# Nanobody substitutions against an N-acetyltransferase

N-acetyltransferase target: MATEFSDQTDASRYAMHVDGELVGVLDYRILGDSISLTRAFTVPHHRGKGYAAQLVEYAVGEIEKGGTLRIVPMCWYVADWFEAHPDRAALLQRRAG

Starting nanobody (both chains are numbered sequentially): QVQLQESGGGLVQAGGSLRLSCAASGYTVSSYISGWYRQAPGKEREFVAAINTKGSTNYADSVKGRFTISRDNAKNTVYLQMNSLKPEDTAVYYCAAANVRTTYGIYWGQGTQVTVSS

In silico complex, binder last:
Amino acid sequence: MATEFSDQTDASRYAMHVDGELVGVLDYRILGDSISLTRAFTVPHHRGKGYAAQLVEYAVGEIEKGGTLRIVPMCWYVADWFEAHPDRAALLQRRAG
Amino acid sequence: QVQLQESGGGLVQAGGSLRLSCAASGYTVSSYISGWYRQAPGKEREFVAAINTKGSTNYADSVKGRFTISRDNAKNTVYLQMNSLKPEDTAVYYCAAANVRTTYGIYWGQGTQVTVSS
Repeated sequence: MATEFSDQTDASRYAMHVDGELVGVLDYRILGDSISLTRAFTVPHHRGKGYAAQLVEYAVGEIEKGGTLRIVPMCWYVADWFEAHPDRAALLQRRAG
Repeated sequence: QVQLQESGGGLVQAGGSLRLSCAASGYTVSSYISGWYRQAPGKEREFVAAINTKGSTNYADSVKGRFTISRDNAKNTVYLQMNSLKPEDTAVYYCAAANVRTTYGIYWGQGTQVTVSS
């Protein structure tokens, strides 16, 4: 099983592929000092396998490494993810770079 | 207006205990993720403990088994019980609050000094 994560900047989304097949996306919008995570979507055939959670974890990690943008959880799935990972709540605030 | 006020810091010998309090106003603590962070001189602020809106807790590895976060919704207050304190726990401790369903980010208190002498 080959898992691949990517930032598709032209489409403003993070994407996850498994064995070359798209399984999910996480849409974003950057405005000022914020990156809003606006929609988490898992391809229906691939649901129930934890892919959305893995993709959010990837995206959060990339945003943390990438600099000072604060995360705005604009959809319920991402907000629920932060509820389950309260140790990551500092990423909801702009960080000095 | 959201405000967080820490209290309970001080000087304590290694092996001792302290309880920090964070009194909140301008919001209901049960509607926010509450947390404690600490910052030692010359170091970055680091995560210590958090409690989410459903009461689930999370701890930094360095404090697991020694520190307990809790909240009292009637007093609108969050606590950090710190046991078996070590000199390495010396820092300014900050309480923090975030509502993941708003765009406000995270609110911080002003900090309370904890000093653990050997």

All structures and outcomes here came from computational prediction, and none was measured in an assay.

## V100N

V100, in the nanobody's CDR3, rested against the target's helical residues A79 and F82. With asparagine in its place, the candidate scored far below the starting design. The model could not place it reliably on the target, perhaps because a polar amide suited this nonpolar patch poorly.

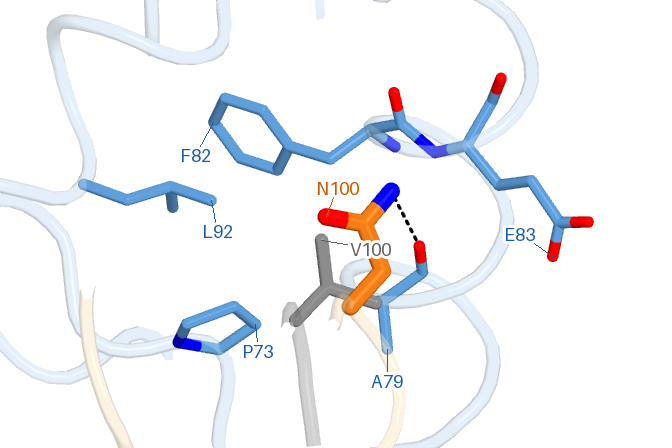
V100N near target A79, F82 and E83, with the old side chain gray, the new one orange and target residues blue. In every panel, a dashed line is a polar contact in that particular model; only those that persist from model to model count as bonds in the text.

## I33V

In CDR1, I33 lay against target E83 and P86. Shortening it to valine sent computed binding sharply down. No dependable complex emerged, so the cause was uncertain, but isoleucine's extra carbon may have been needed to reach the target.

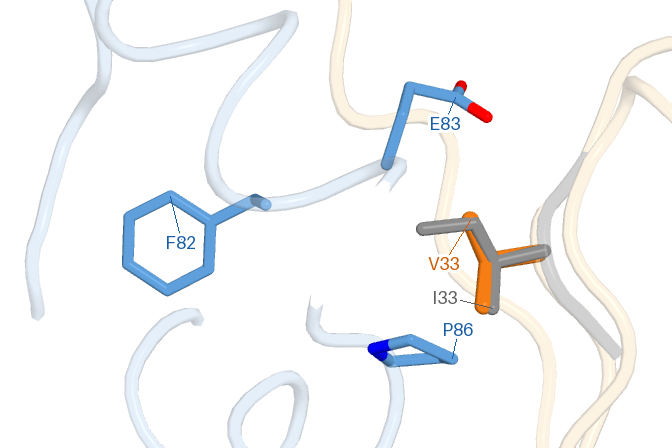
I33V beside target F82, E83 and P86.

## N99S

CDR3 residue N99 had no consistent contact with the target. The serine candidate ranked better and became the best design so far.

S99 only grazed target L92, but its neighbors rearranged. Nanobody V100 reached target P73, while Y104 met target V72 and replaced T103 in making a backbone hydrogen bond to target R70. Nanobody Y37 and N52 lost contact with target A90 and P86, respectively. The smaller side chain probably let the loop settle more favorably.

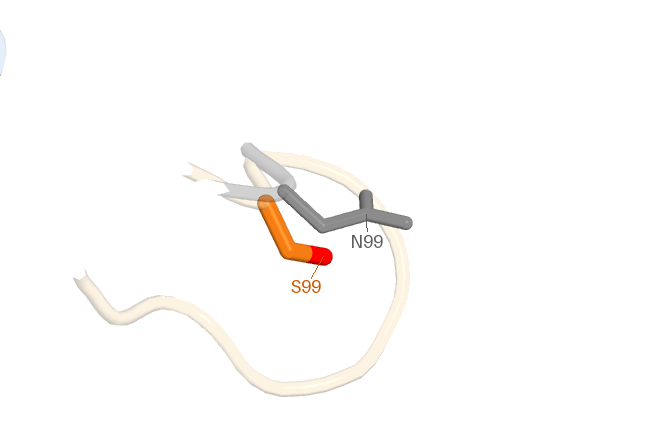
N99S, with no target residue close enough to be drawn.

## A50S

The methyl group of A50, in CDR2, sat against target P86. Serine added a hydroxyl, and the candidate was predicted to bind far worse than the best design so far. Its position on the target was uncertain. Burying a hydroxyl against the proline ring may have cost it hydrogen bonds to water with nothing in return.

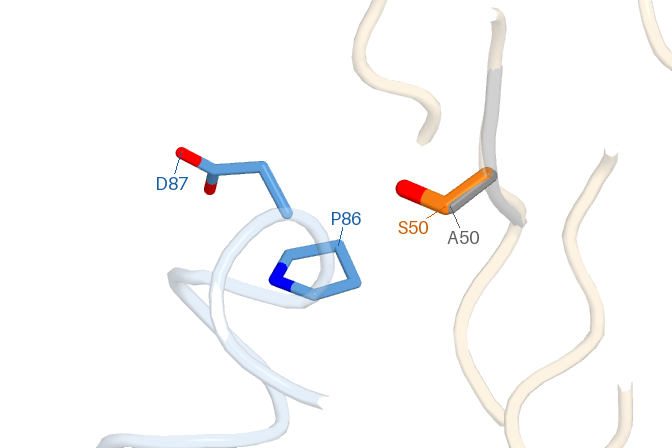
A50S laid onto the earlier design's pose, near target P86 and D87.

## V100I

Nanobody V100 now touched target P73, A79, F82 and E83. Isoleucine, similarly nonpolar but larger, ranked worse. It kept A79 and E83 but lost P73 and F82, and nanobody I33 parted from target E83. Together with the asparagine result, this suggested that the site selected for shape as well as hydrophobicity.

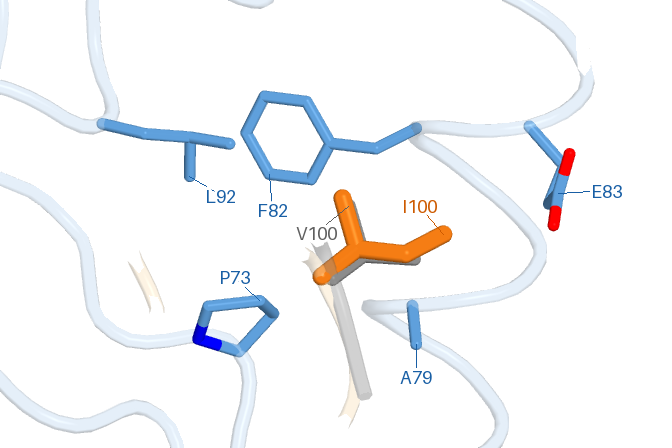
I100 replacing V100 among target P73, A79, F82 and E83.

## I106M

CDR3 residue I106 leaned on target A89 and Q93. Computed binding went down when methionine replaced it. M106 retained both partners and added target A90, but nanobody V100 lost target F82. The flexible, unbranched chain may have supported the loop less well, outweighing its longer reach.

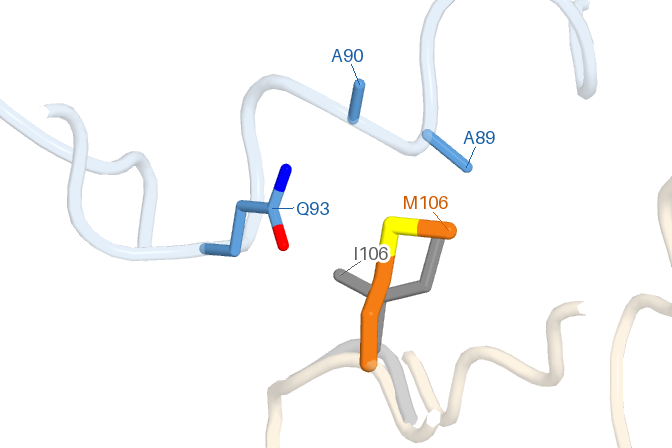
I106M beside target A89, A90 and Q93.

## R101P

R101, in CDR3, formed a salt bridge with target D80. The proline candidate scored far below the best design so far and yielded no trustworthy binding arrangement. Proline both removed the positive charge and constrained the backbone, and either effect could have been responsible.

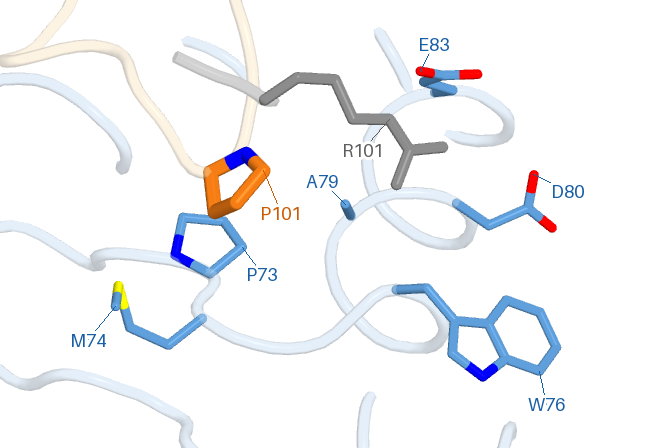
R101P near target W76, A79 and D80.

## N58D

N58, in CDR2, contacted target P86. Aspartate kept nearly the same shape while adding a negative charge, and it ranked far worse. The model found no convincing placement for the candidate. Repulsion from the nearby target D87 was a plausible cause.

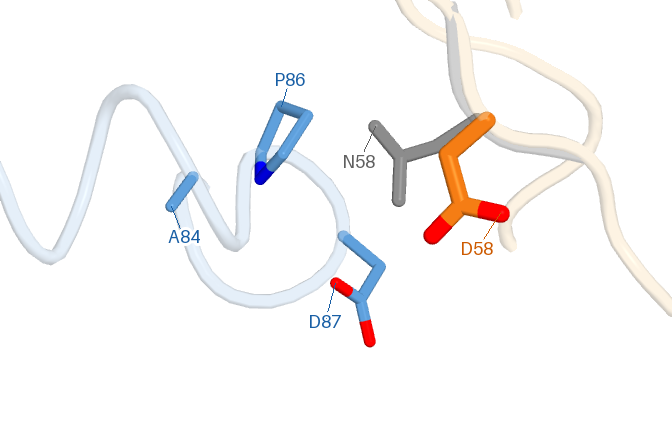
N58D laid onto the earlier design's pose, near target A84, P86 and D87.

## N52T

CDR2 residue N52 lay against target E83 and hydrogen-bonded to its backbone. With threonine there, the candidate was predicted to bind worse. T52 still touched E83, but the hydrogen bond disappeared, as did the contact between nanobody I33 and target P86. Threonine's hydroxyl probably could not reach as far as the amide had.

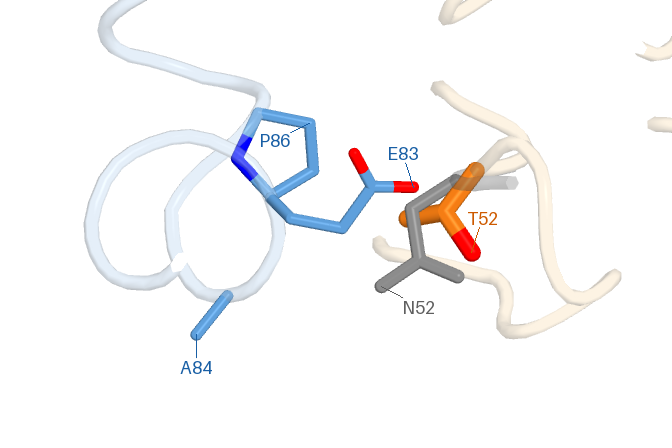
N52T beside target E83, A84 and P86.

## N58H

Nanobody N58, still resting on target P86, was next changed to histidine. This candidate scored above the best design so far and took its place, carrying N99S forward.

H58 kept the P86 contact, and nanobody R101 gained one with target W76. The ring may have covered the proline better without bringing aspartate's negative charge, though the contacts alone did not establish this.

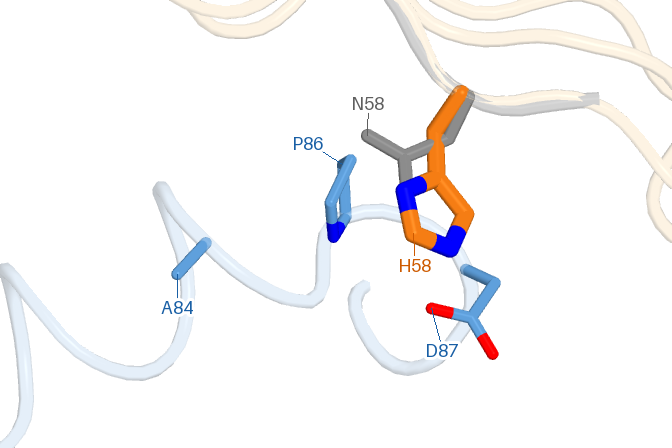
N58H beside target A84, P86 and D87.

## A50I

Isoleucine offered a larger nonpolar side chain where nanobody A50 met target P86. Computed binding fell steeply, and no reliable complex was predicted. Since serine had also fared badly, the likeliest reading was a tight space that favored a group both small and nonpolar.

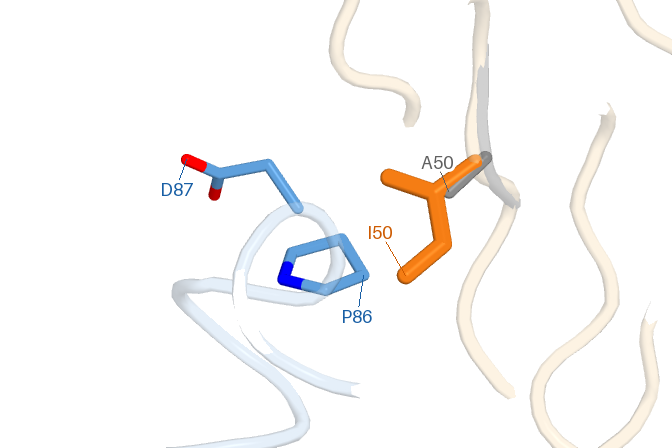
A50I laid onto the earlier design's pose, near target P86 and D87.

## G105R

G105, in CDR3, only brushed target R70 and L92. The arginine candidate ranked far better and became the best design so far, retaining N99S and N58H.

R105 lay against R70, a strand residue, and nanobody R101 regained contact with target A79. The pairing brought two positive charges close together, which would ordinarily be unfavorable. Arginines can stack their flat ends, however, and the added packing may have outweighed the repulsion. Replacing glycine may also have steadied the loop.

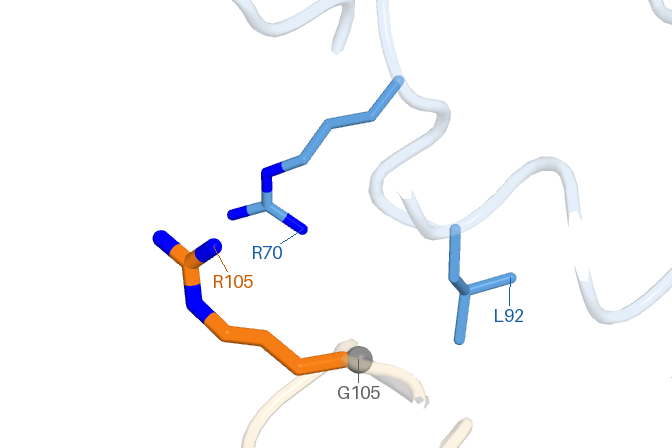
G105R near target R70 and L92.

## Y104D

CDR3 residue Y104 spread over target V72, P73 and M74 and made a backbone hydrogen bond to target R70. Substituting aspartate gave a candidate predicted to bind far worse.

D104 kept only a glancing contact with R70. Nanobody V100 and R101 lost target F82 and A79, respectively, although I106 gained target A90. The aromatic ring had probably anchored the loop on a nonpolar surface that a short, charged side chain could not cover.

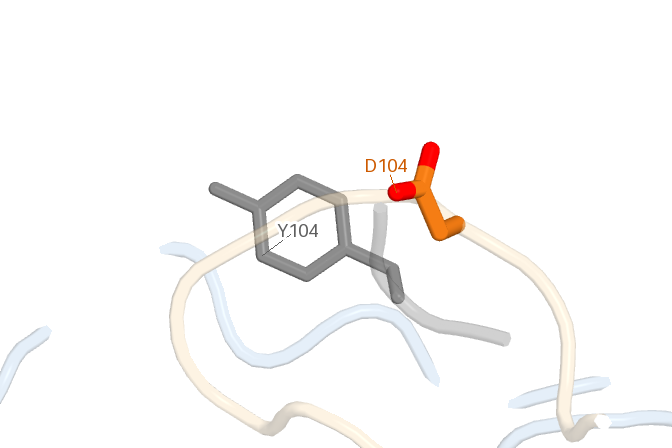
Y104D, with the old binder laid onto the new pose and no target residue close enough to be drawn.

## H58V

Nanobody H58, lying against target P86, was replaced with valine. The candidate ranked about level with the best design so far, so histidine stayed. V58 touched target P86 and D87, nanobody N52 regained P86, and V100 lost target E83. A ring was apparently unnecessary for covering the proline.

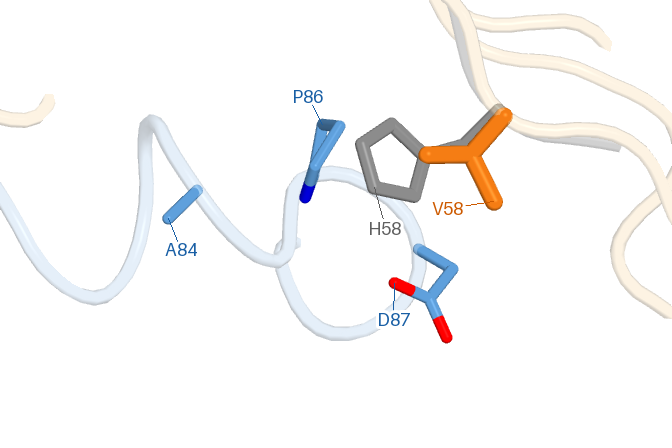
H58V beside target A84, P86 and D87.

## S99Y

S99, in CDR3, made only marginal contact with target L92. With tyrosine there, the candidate scored far below the best design so far.

Y99 found no lasting partner on the target. Nanobody V100, R101 and R105 also lost their packing against target F82, A79 and R70, respectively. The bulky ring probably displaced the loop, consistent with serine's earlier advantage over asparagine.

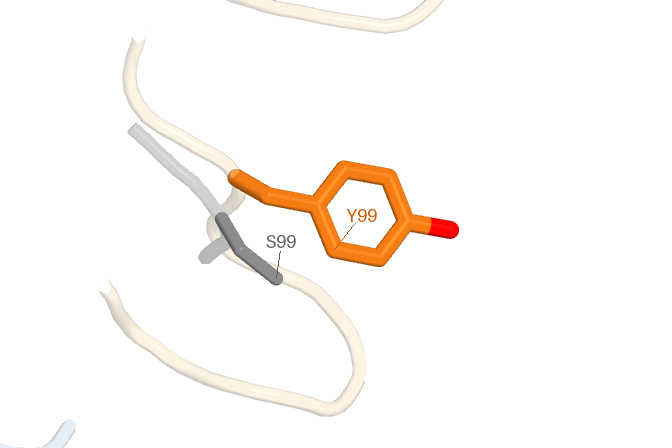
S99Y, with no target residue close enough to be drawn.

## H58Y

Tyrosine put a larger ring where nanobody H58 met target P86. Computed binding was essentially unchanged, and histidine was again retained. Y58 touched target A84 as well as P86, while nanobody I33 lost P86. The position seemed to accept varied shapes, provided they covered the proline without a negative charge.

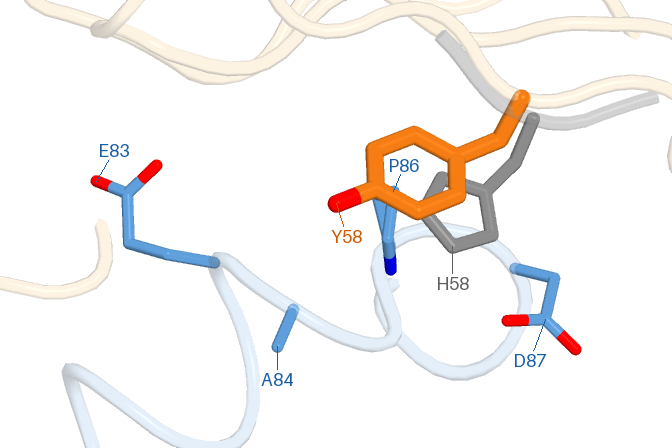
H58Y near target E83, A84, P86 and D87.

## The resulting design

The best design overall combined N99S, N58H and G105R. It ranked far better than the starting nanobody, and its interface was predicted with confidence.

Final sequence: QVQLQESGGGLVQAGGSLRLSCAASGYTVSSYISGWYRQAPGKEREFVAAINTKGSTHYADSVKGRFTISRDNAKNTVYLQMNSLKPEDTAVYYCAAASVRTTYRIYWGQGTQVTVSS

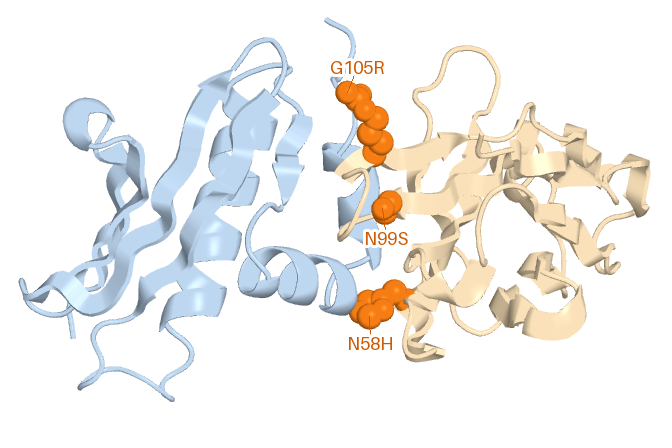
The whole final complex, with the target pale blue, the nanobody pale orange and side chains that differed from the start as orange spheres.

## What the predictions favored

On the target's helical surface from A79 to P86, the predictions favored closely fitted nonpolar side chains: nanobody V100 against A79 and F82, I33 against F82, E83 and P86, and A50 against P86. Polar partners accompanied them, with R101 pairing with target D80 and N52 hydrogen-bonding to the backbone of target E83. Position 58 was more permissive, accepting histidine, valine or tyrosine about equally.

Along target R70 to M74, they favored aromatic Y104 and the long side chain of R105, despite its like charge, with a small residue at nanobody position 99. At 106, isoleucine was preferred to methionine beside target Q93. Nanobody Y37, F47, T53 and W108 also contacted the target but were never varied.

The changes to avoid, by these predictions, were negative charge at nanobody positions 58 and 104, proline at 101, bulk at 50, 99 and 100, polarity at 50 and 100, and shorter reach at 33 and 52.